Designing an antibody Fv against a single-stranded DNA-binding protein

The target, a single-stranded DNA-binding protein from the Terrabacteria group: MMNEVVLVGRLTKDPEVVTTENNKKRALITLAVPRKFKNVDGIYETDFIRIVLWNVIALNTKEYCKSGDLLGVKGRIQINSYKDSEENTHYSTDIIAEKITFLTSKKANDVQETIEEEE

The starting Fv: VH: QVQLQESGPGLVKPSETLSLTCSISGVSVDDALWSWIRQSPGKGLEWIGYIFDEVVTEYNPSLKSRLTISVDTSKNQFSLKITSVTAADTAVYYCASVKIVKGKLEDYWGQGTPVTVSS VL: EIVLTQSPATLSVSPGGRASLSCRASQSVSSYLSWYQQKPGQAPRLVIYGASSLATDISPRFSGSRSGTDFNLTISRMQSGDFAVYFCQQDLLLPWTFGQGTKLEIK

Co-folded model of the target and the binder:
Amino acid sequence: MMNEVVLVGRLTKDPEVVTTENNKKRALITLAVPRKFKNVDGIYETDFIRIVLWNVIALNTKEYCKSGDLLGVKGRIQINSYKDSEENTHYSTDIIAEKITFLTSKKANDVQETIEEEE
Amino acid sequence: QVQLQESGPGLVKPSETLSLTCSISGVSVDDALWSWIRQSPGKGLEWIGYIFDEVVTEYNPSLKSRLTISVDTSKNQFSLKITSVTAADTAVYYCASVKIVKGKLEDYWGQGTPVTVSS
Amino acid sequence: EIVLTQSPATLSVSPGGRASLSCRASQSVSSYLSWYQQKPGQAPRLVIYGASSLATDISPRFSGSRSGTDFNLTISRMQSGDFAVYFCQQDLLLPWTFGQGTKLEIK
Repeated sequence: MMNEVVLVGRLTKDPEVVTTENNKKRALITLAVPRKFKNVDGIYETDFIRIVLWNVIALNTKEYCKSGDLLGVKGRIQINSYKDSEENTHYSTDIIAEKITFLTSKKANDVQETIEEEE
Repeated sequence: QVQLQESGPGLVKPSETLSLTCSISGVSVDDALWSWIRQSPGKGLEWIGYIFDEVVTEYNPSLKSRLTISVDTSKNQFSLKITSVTAADTAVYYCASVKIVKGKLEDYWGQGTPVTVSS
Repeated sequence: EIVLTQSPATLSVSPGGRASLSCRASQSVSSYLSWYQQKPGQAPRLVIYGASSLATDISPRFSGSRSGTDFNLTISRMQSGDFAVYFCQQDLLLPWTFGQGTKLEIK
């Protein structure tokens, strides 16, 4: 049996880590992954893929990564269900990171030099 | 500790296929993003493409229609094929990778293998 | 495709001196610019990444800076092992591209 997701993409925002009720560390990141094919208008669209990071993976990603950095992600798909207050069942599809490879890095002082030109 | 070594024929006839292998030791081929880069007197250093985790590939558009990069996990190797070669493909070919180790980028390169395309 | 233009093509510096190498990008690459050193018969070696961060085991005599699309590599107190060809490389946009190189030779 196999459940594997492999992605290479750029981080869209600086990671933020929260501590859950069970004292686990969690981060939600979004990776920008360009498609390898054009749409009907001849444009390469980008997928913005949300990934859930747990514990040491979350902490390392926050330590080593900033917005724009290139990451390699290996993970799995996880389906979760929950019921709302009206007893309706909802399903979510999550990508859970199992390994992250940090491929590029951006210095903090560059952010200050770039802000005046880009914002 | 991490070592990369290119191998393959040093002479390839025009219109045939250039085929190279990079042997990796000290780290698993599944643990990094692996690139092919070539160097010629006329064009300098040129990025050919990369592969991450056996399946995620990106190719230089100038070569894309002729390229295949693949992994053989049982041998801890990744390979390059360029079809329909011409004299313009004469170069020294490198396999390479970068990754963050202890908060800093480290690079790994093979020693380079010269390939000549000639009758 | 992002073109990186290095200058000068060749720079002669006395041992113990200071070298300054320039790389200009054809469009913004943010700080996703690296500097590589290559000695004759060897593969390139990373010296600076992220415009100004030292790679592992690289002397702090090397420093990098950015002003917009202009990048500089500075080497102080030149030693015999520093005379080599230096390449800048951007890894923001595919295809990743290199500059044409600056040869740093003994005066």

Binder residues are marked HC (heavy chain) or LC (light chain) and numbered sequentially along each chain, not by an antibody scheme; unmarked residues are the target's. Every structure and binding effect here came from prediction, not from a laboratory test.

The site centred on strands bearing V6, V8, L70, G72 and T101, bordered by R10, K74, K99, the helical Y64 and a loop from L103 to A108. At the start, HC CDR-H2 lay across the strands, HC CDR-H3 met Y64 and F102, and LC CDR-L1 reached D69 and the loop.

Round 1. Binding verdict, HC G103N + LC S31Q in the binder: predicted to have worsened. HC G103, in CDR-H3, had grazed Y64, and LC S31, in CDR-L1, had hydrogen-bonded to D110. The variant could not be placed reliably, so its contacts offered no explanation.

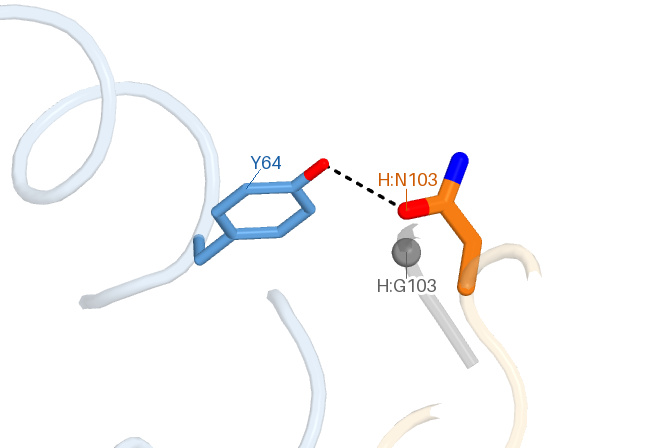
HC G103N beside Y64, with old side chains gray, new ones orange and target residues blue. In every panel, a dashed line is a polar contact in that particular model; only those that persist from model to model count as bonds in the text.

Round 2. The HC G103S + LC S31D variant was predicted to engage the target about as strongly as the running best. HC S103 brushed E63 and Y64, while LC D31 traded D110 for K106, a more natural neighbour for an acid. Elsewhere, HC D30 lost its backbone hydrogen bond to K74. Gains and losses may have cancelled, and neither replacement was kept.

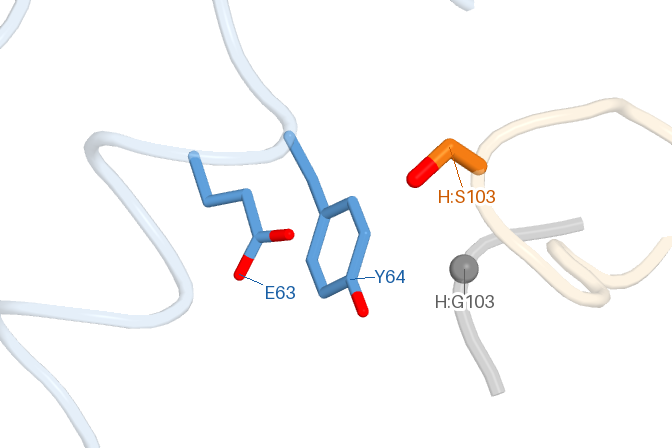
HC G103S with E63 and Y64.

Round 3. Following LC S31V + LC Y32N, the binder was expected to hold the target less tightly. LC Y32 had rested against G68, D69, T104 and K106 and hydrogen-bonded to D69 and nearby backbone. No dependable model emerged, but asparagine was plausibly too small for that job, and valine could not replace the serine's hydrogen bond.

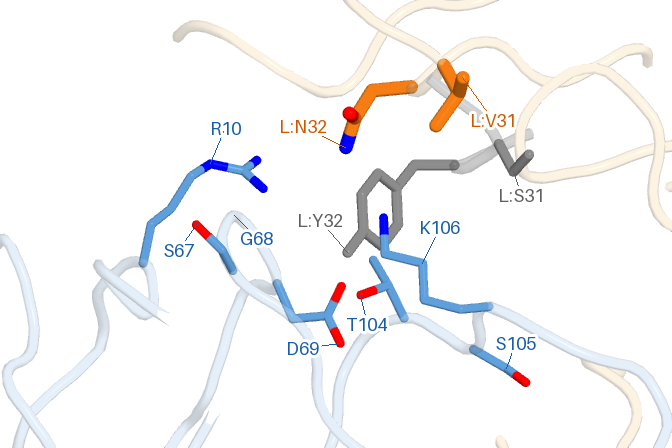
LC Y32N and LC S31V near G68, D69, T104 and K106.

Round 4. Once HC F52H + LC D91E was introduced, the modelled interaction weakened greatly. HC F52, in CDR-H2, had covered V6, V8, G72, K74 and T101; LC D91, in CDR-L3, had touched T104 and bonded through its backbone to R10. The new arrangement was uncertain, though a polar histidine would seem ill suited to that largely nonpolar patch.

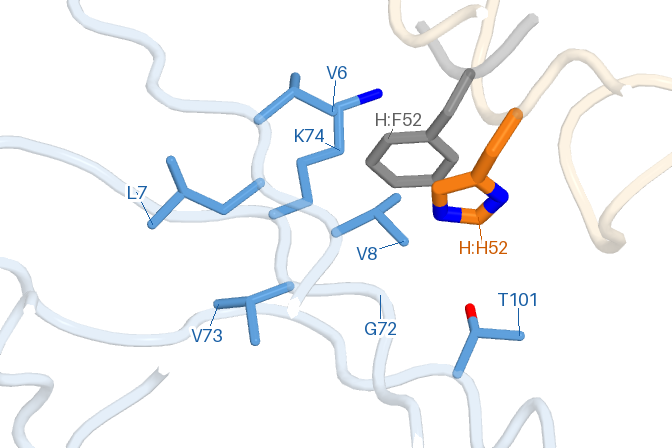
HC F52H over V6, V8, G72 and T101.

Round 5. The HC K99Q + LC S30D variant's computed affinity, compared with the running best's, was higher. LC position 30 turned its hydrogen bond to K106 into a salt bridge. In CDR-H3, HC Q99 lightly touched F102 and T114, where the lysine had held no lasting contact. The charge pairing probably helped, though the replacements were not separated. Both were carried forward.

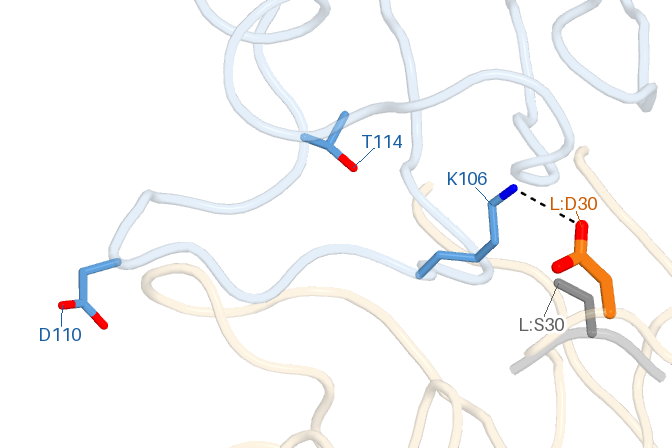
LC S30D with K106, D110 and T114.

Round 6. Judged against the running best, HC D53R + HC G103M conferred little change in predicted binding. In CDR-H2, HC D53 had paired with K74 while sitting near the like-charged E4; arginine paired with E4 instead. HC M103 leaned on E63 and Y64, but the glycine's backbone bonds to N109 and V111 disappeared. With both charges nearby, position 53 apparently could find a partner either way. Neither replacement was kept.

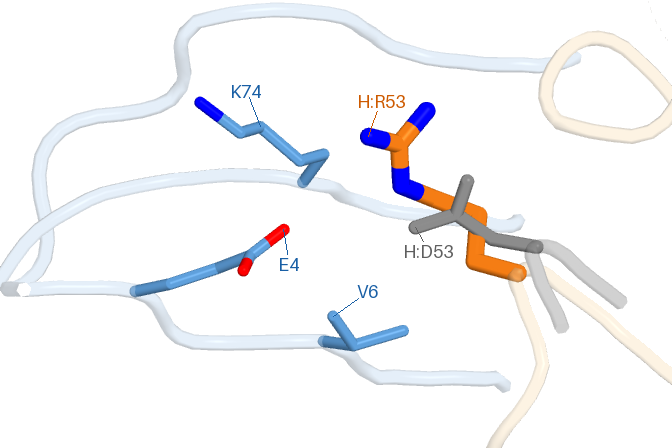
HC D53R with E4, V6 and K74.

Round 7. Binding verdict, HC L33F + HC G103A + HC K104Q + LC Y32D in the binder: computed to be much worse. Previously, HC L33 had touched L103, and HC positions 103 and 104 had made backbone bonds to N109. No trustworthy placement resulted. Swapping the tyrosine for an acid beside D69 was one suspect among several.

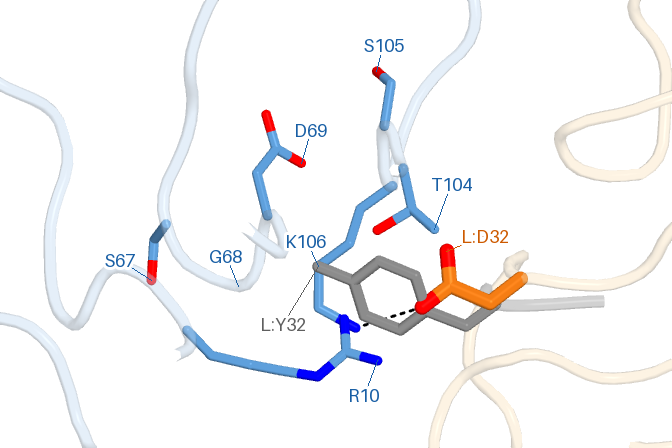
LC Y32D near G68, D69, T104 and K106.

Round 8. The HC Y50V + LC D91Y variant engaged the target less strongly than the running best in the prediction. HC V50, in CDR-H2, lost the tyrosine's faint contact with V8. LC Y91 added a hydrogen bond to the S105 backbone, but LC Y32 lost T104 and HC I100 lost its backbone bond to F102. The bulky newcomer may have disturbed its neighbours.

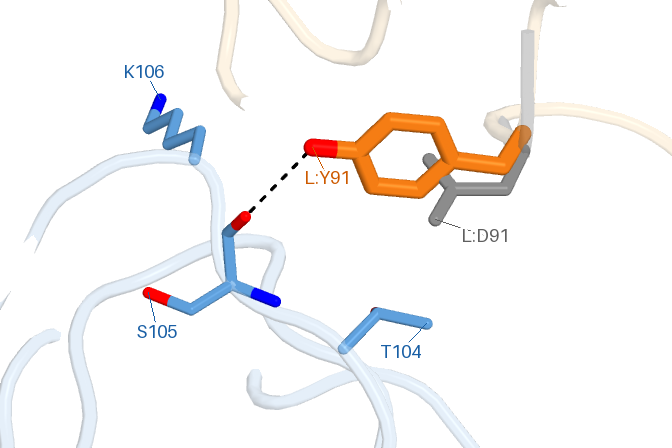
LC D91Y with T104, S105 and K106.

Round 9. Following HC D30N + HC D53E + HC I100V + LC S53H, the binder was predicted to bind more tightly. HC N30, in CDR-H1, gained a backbone hydrogen bond to K99, and the longer HC E53 moved its salt bridge from K74 to K99. HC V100 kept the contact and backbone bond with F102 but let go of Y64. In CDR-L2, LC H53 settled against A108, which serine had only skimmed. Credit could not be divided, and all four entered the running best.

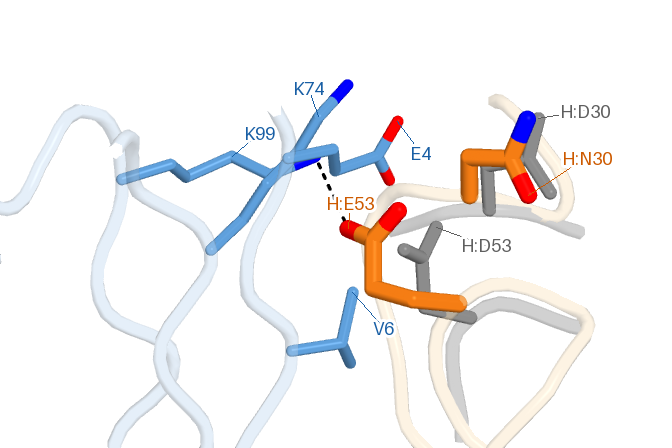
HC D53E and HC D30N with E4, V6, K74 and K99.

Round 10. Once HC K102G + LC D91A was introduced, the computed interaction strengthened. HC position 102, in CDR-H3, gave up a marginal contact with Y64. LC A91 no longer reached T104 but kept the R10 bond, which needed only backbone, and LC S31 came against K106. The contacts explained little; perhaps shedding charged side chains without salt-bridge partners made burial easier. Both replacements were retained.

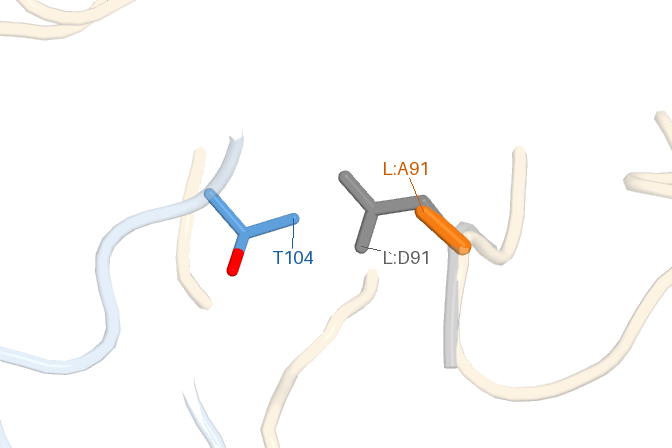
LC D91A beside T104.

Round 11. The HC E53D + LC S31N variant's modelled affinity was lower than the running best's. The shorter acid returned from K99 to K74, the HC N30 backbone followed it, and HC F52 lost T101. LC N31 touched K106 much as serine had. This suggested that glutamate's reach mattered, although aspartate was not tested alone.

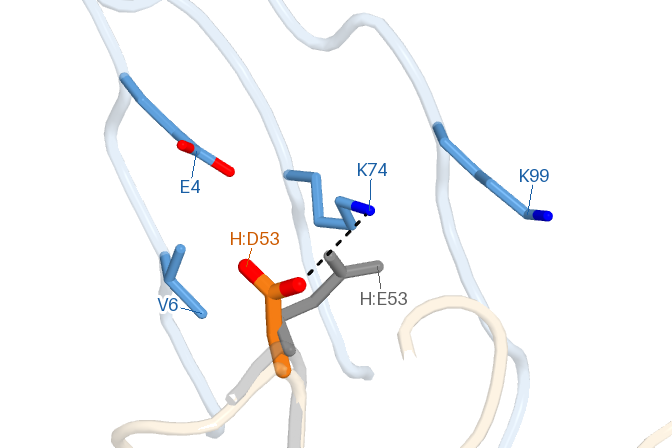
HC E53D with E4, V6, K74 and K99.

Round 12. Judged against the running best, HC V100F + LC Y32N conferred greatly diminished predicted binding. HC F100 added S105 to the Y64 and F102 contacts that valine by then made. LC N32, however, lost the tyrosine's hydrogen bonds and merely brushed R10 and T104. The whole binder shifted, conceivably because a small amide could not anchor the light chain.

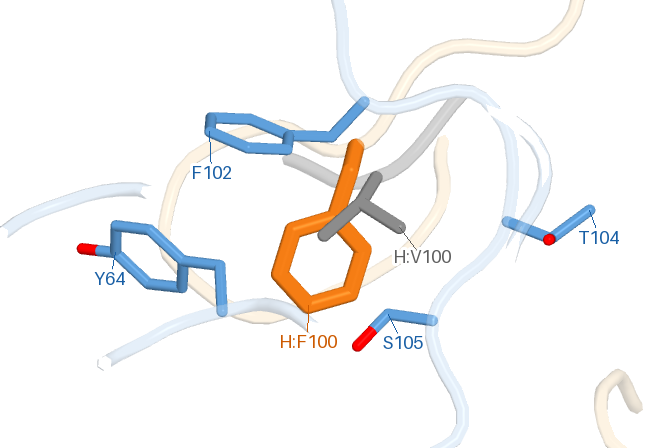
HC V100F with Y64, F102, T104 and S105.

Round 13. Binding verdict, HC N30K + HC V55I + LC S31D + LC Y32W in the binder: predicted to have worsened sharply. HC K30 kept the backbone bond to K99, and HC I55 stayed on V6. LC D31 lost K106. LC W32 covered the tyrosine's surface and R10 too, but made no hydrogen bonds to G68 or D69, hinting that a ring alone was insufficient.

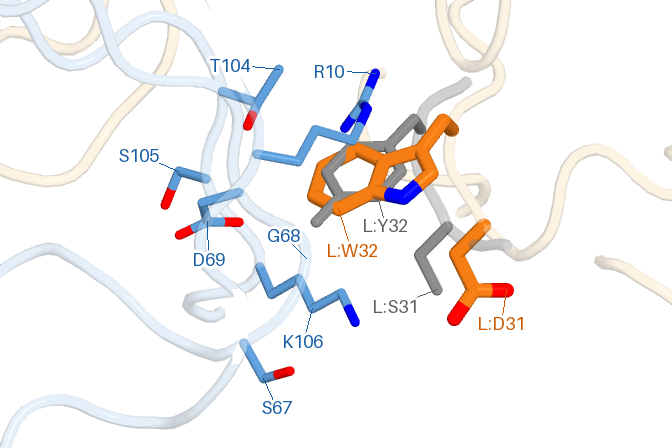
LC Y32W and LC S31D near R10, G68, D69 and K106.

Round 14. The HC F52V + LC D30Y variant was computed to engage the target far less strongly than the running best. It yielded no reliable complex. Valine presumably could not span the strands as phenylalanine had, and tyrosine had no charge to offer K106.

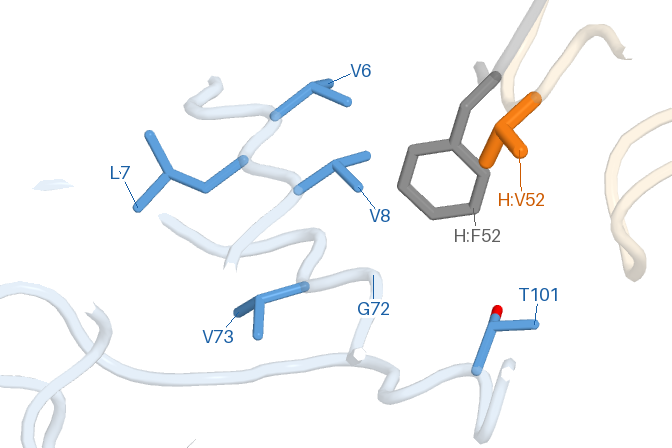
HC F52V over V6, V8, G72 and T101.

Round 15. Following HC F52Y + LC Y49K, the binder was expected to bind less tightly. HC Y52 kept most of the phenylalanine's contacts and hydrogen-bonded to T101, but HC Q99 lost its hold on that residue. In the framework, LC K49 abandoned the tyrosine's contact with S105 and put positive charge near a lysine-rich loop. Either replacement could have been responsible.

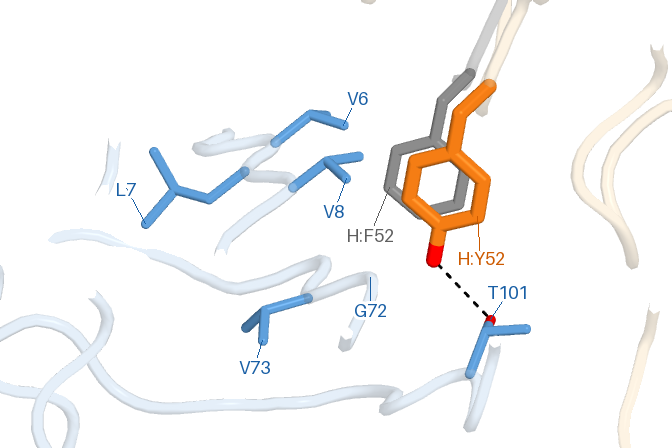
HC F52Y over V6, V8, G72 and T101.

Round 16. Once HC Q99M + LC D30Q was introduced, the predicted interaction weakened greatly. HC M99 lost T101, and LC Q30 offered K106 a hydrogen bond in place of a salt bridge. The backbone bond from HC V100 to F102 also went. A neutral amide seemed a poor substitute for the acid, though the methionine may have shared the blame.

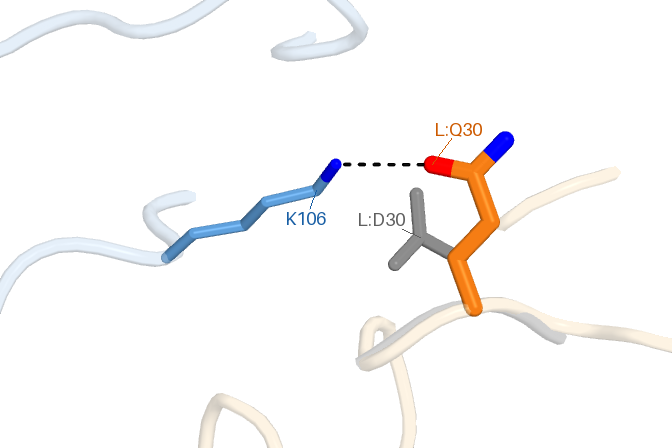
LC D30Q beside K106.

Round 17. The HC L33F + HC F52L + LC D30T + LC A91R variant's computed affinity was far below the running best's. HC F33 stayed on L103, and LC R91 gained T104 and a bond to the L103 backbone. But HC L52 retained only T101, and LC T30 scarcely reached K106. Uncovering V6 and V8 and breaking the salt bridge probably outweighed the gains.

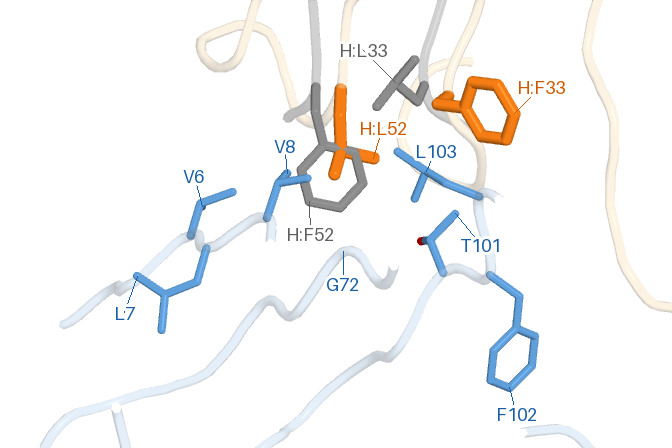
HC F52L and HC L33F near V6, V8, T101 and L103.

The overall best came from round 10: VH: QVQLQESGPGLVKPSETLSLTCSISGVSVNDALWSWIRQSPGKGLEWIGYIFEEVVTEYNPSLKSRLTISVDTSKNQFSLKITSVTAADTAVYYCASVQVVGGKLEDYWGQGTPVTVSS VL: EIVLTQSPATLSVSPGGRASLSCRASQSVDSYLSWYQQKPGQAPRLVIYGASHLATDISPRFSGSRSGTDFNLTISRMQSGDFAVYFCQQALLLPWTFGQGTKLEIK

It carried HC D30N + HC D53E + HC K99Q + HC I100V + HC K102G + LC S30D + LC S53H + LC D91A. Its predicted binding was far better than the start's, and its interface was modelled with confidence.

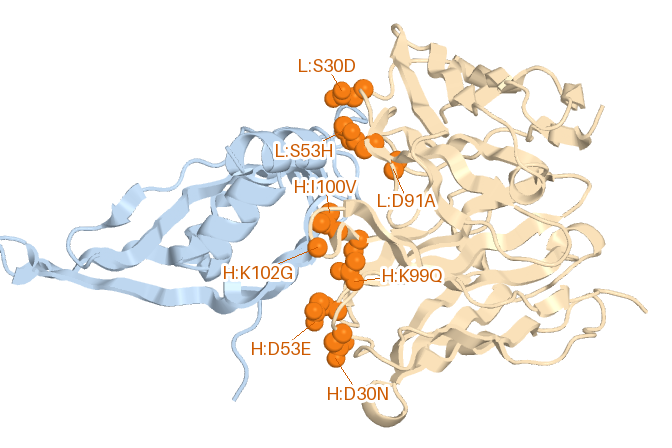
The final complex, with the target pale blue, the binder pale orange and side chains that differ from the start as orange spheres.

So what did this target want? Replacements always came in groups, so each preference is an inference. The predictions favored phenylalanine at HC 52, lying over V6, V8, G72 and T101 beside the valines at HC 55 and 56, and tyrosine at LC 32, supplying both a broad ring and hydrogen bonds to G68 and D69. They favored acids facing the target's lysines: aspartate at LC 30 for K106, and glutamate at HC 53 joining HC D31 at K99. Small side chains suited LC 91 and HC 100, where the backbone bonded to R10 and F102, while glutamine at HC 99 and histidine at LC 53 met T101 and A108. The predictions argued against replacing HC F52 or LC Y32 with anything tried, removing the charge at LC 30, or crowding LC 91, even when a larger residue brought new contacts.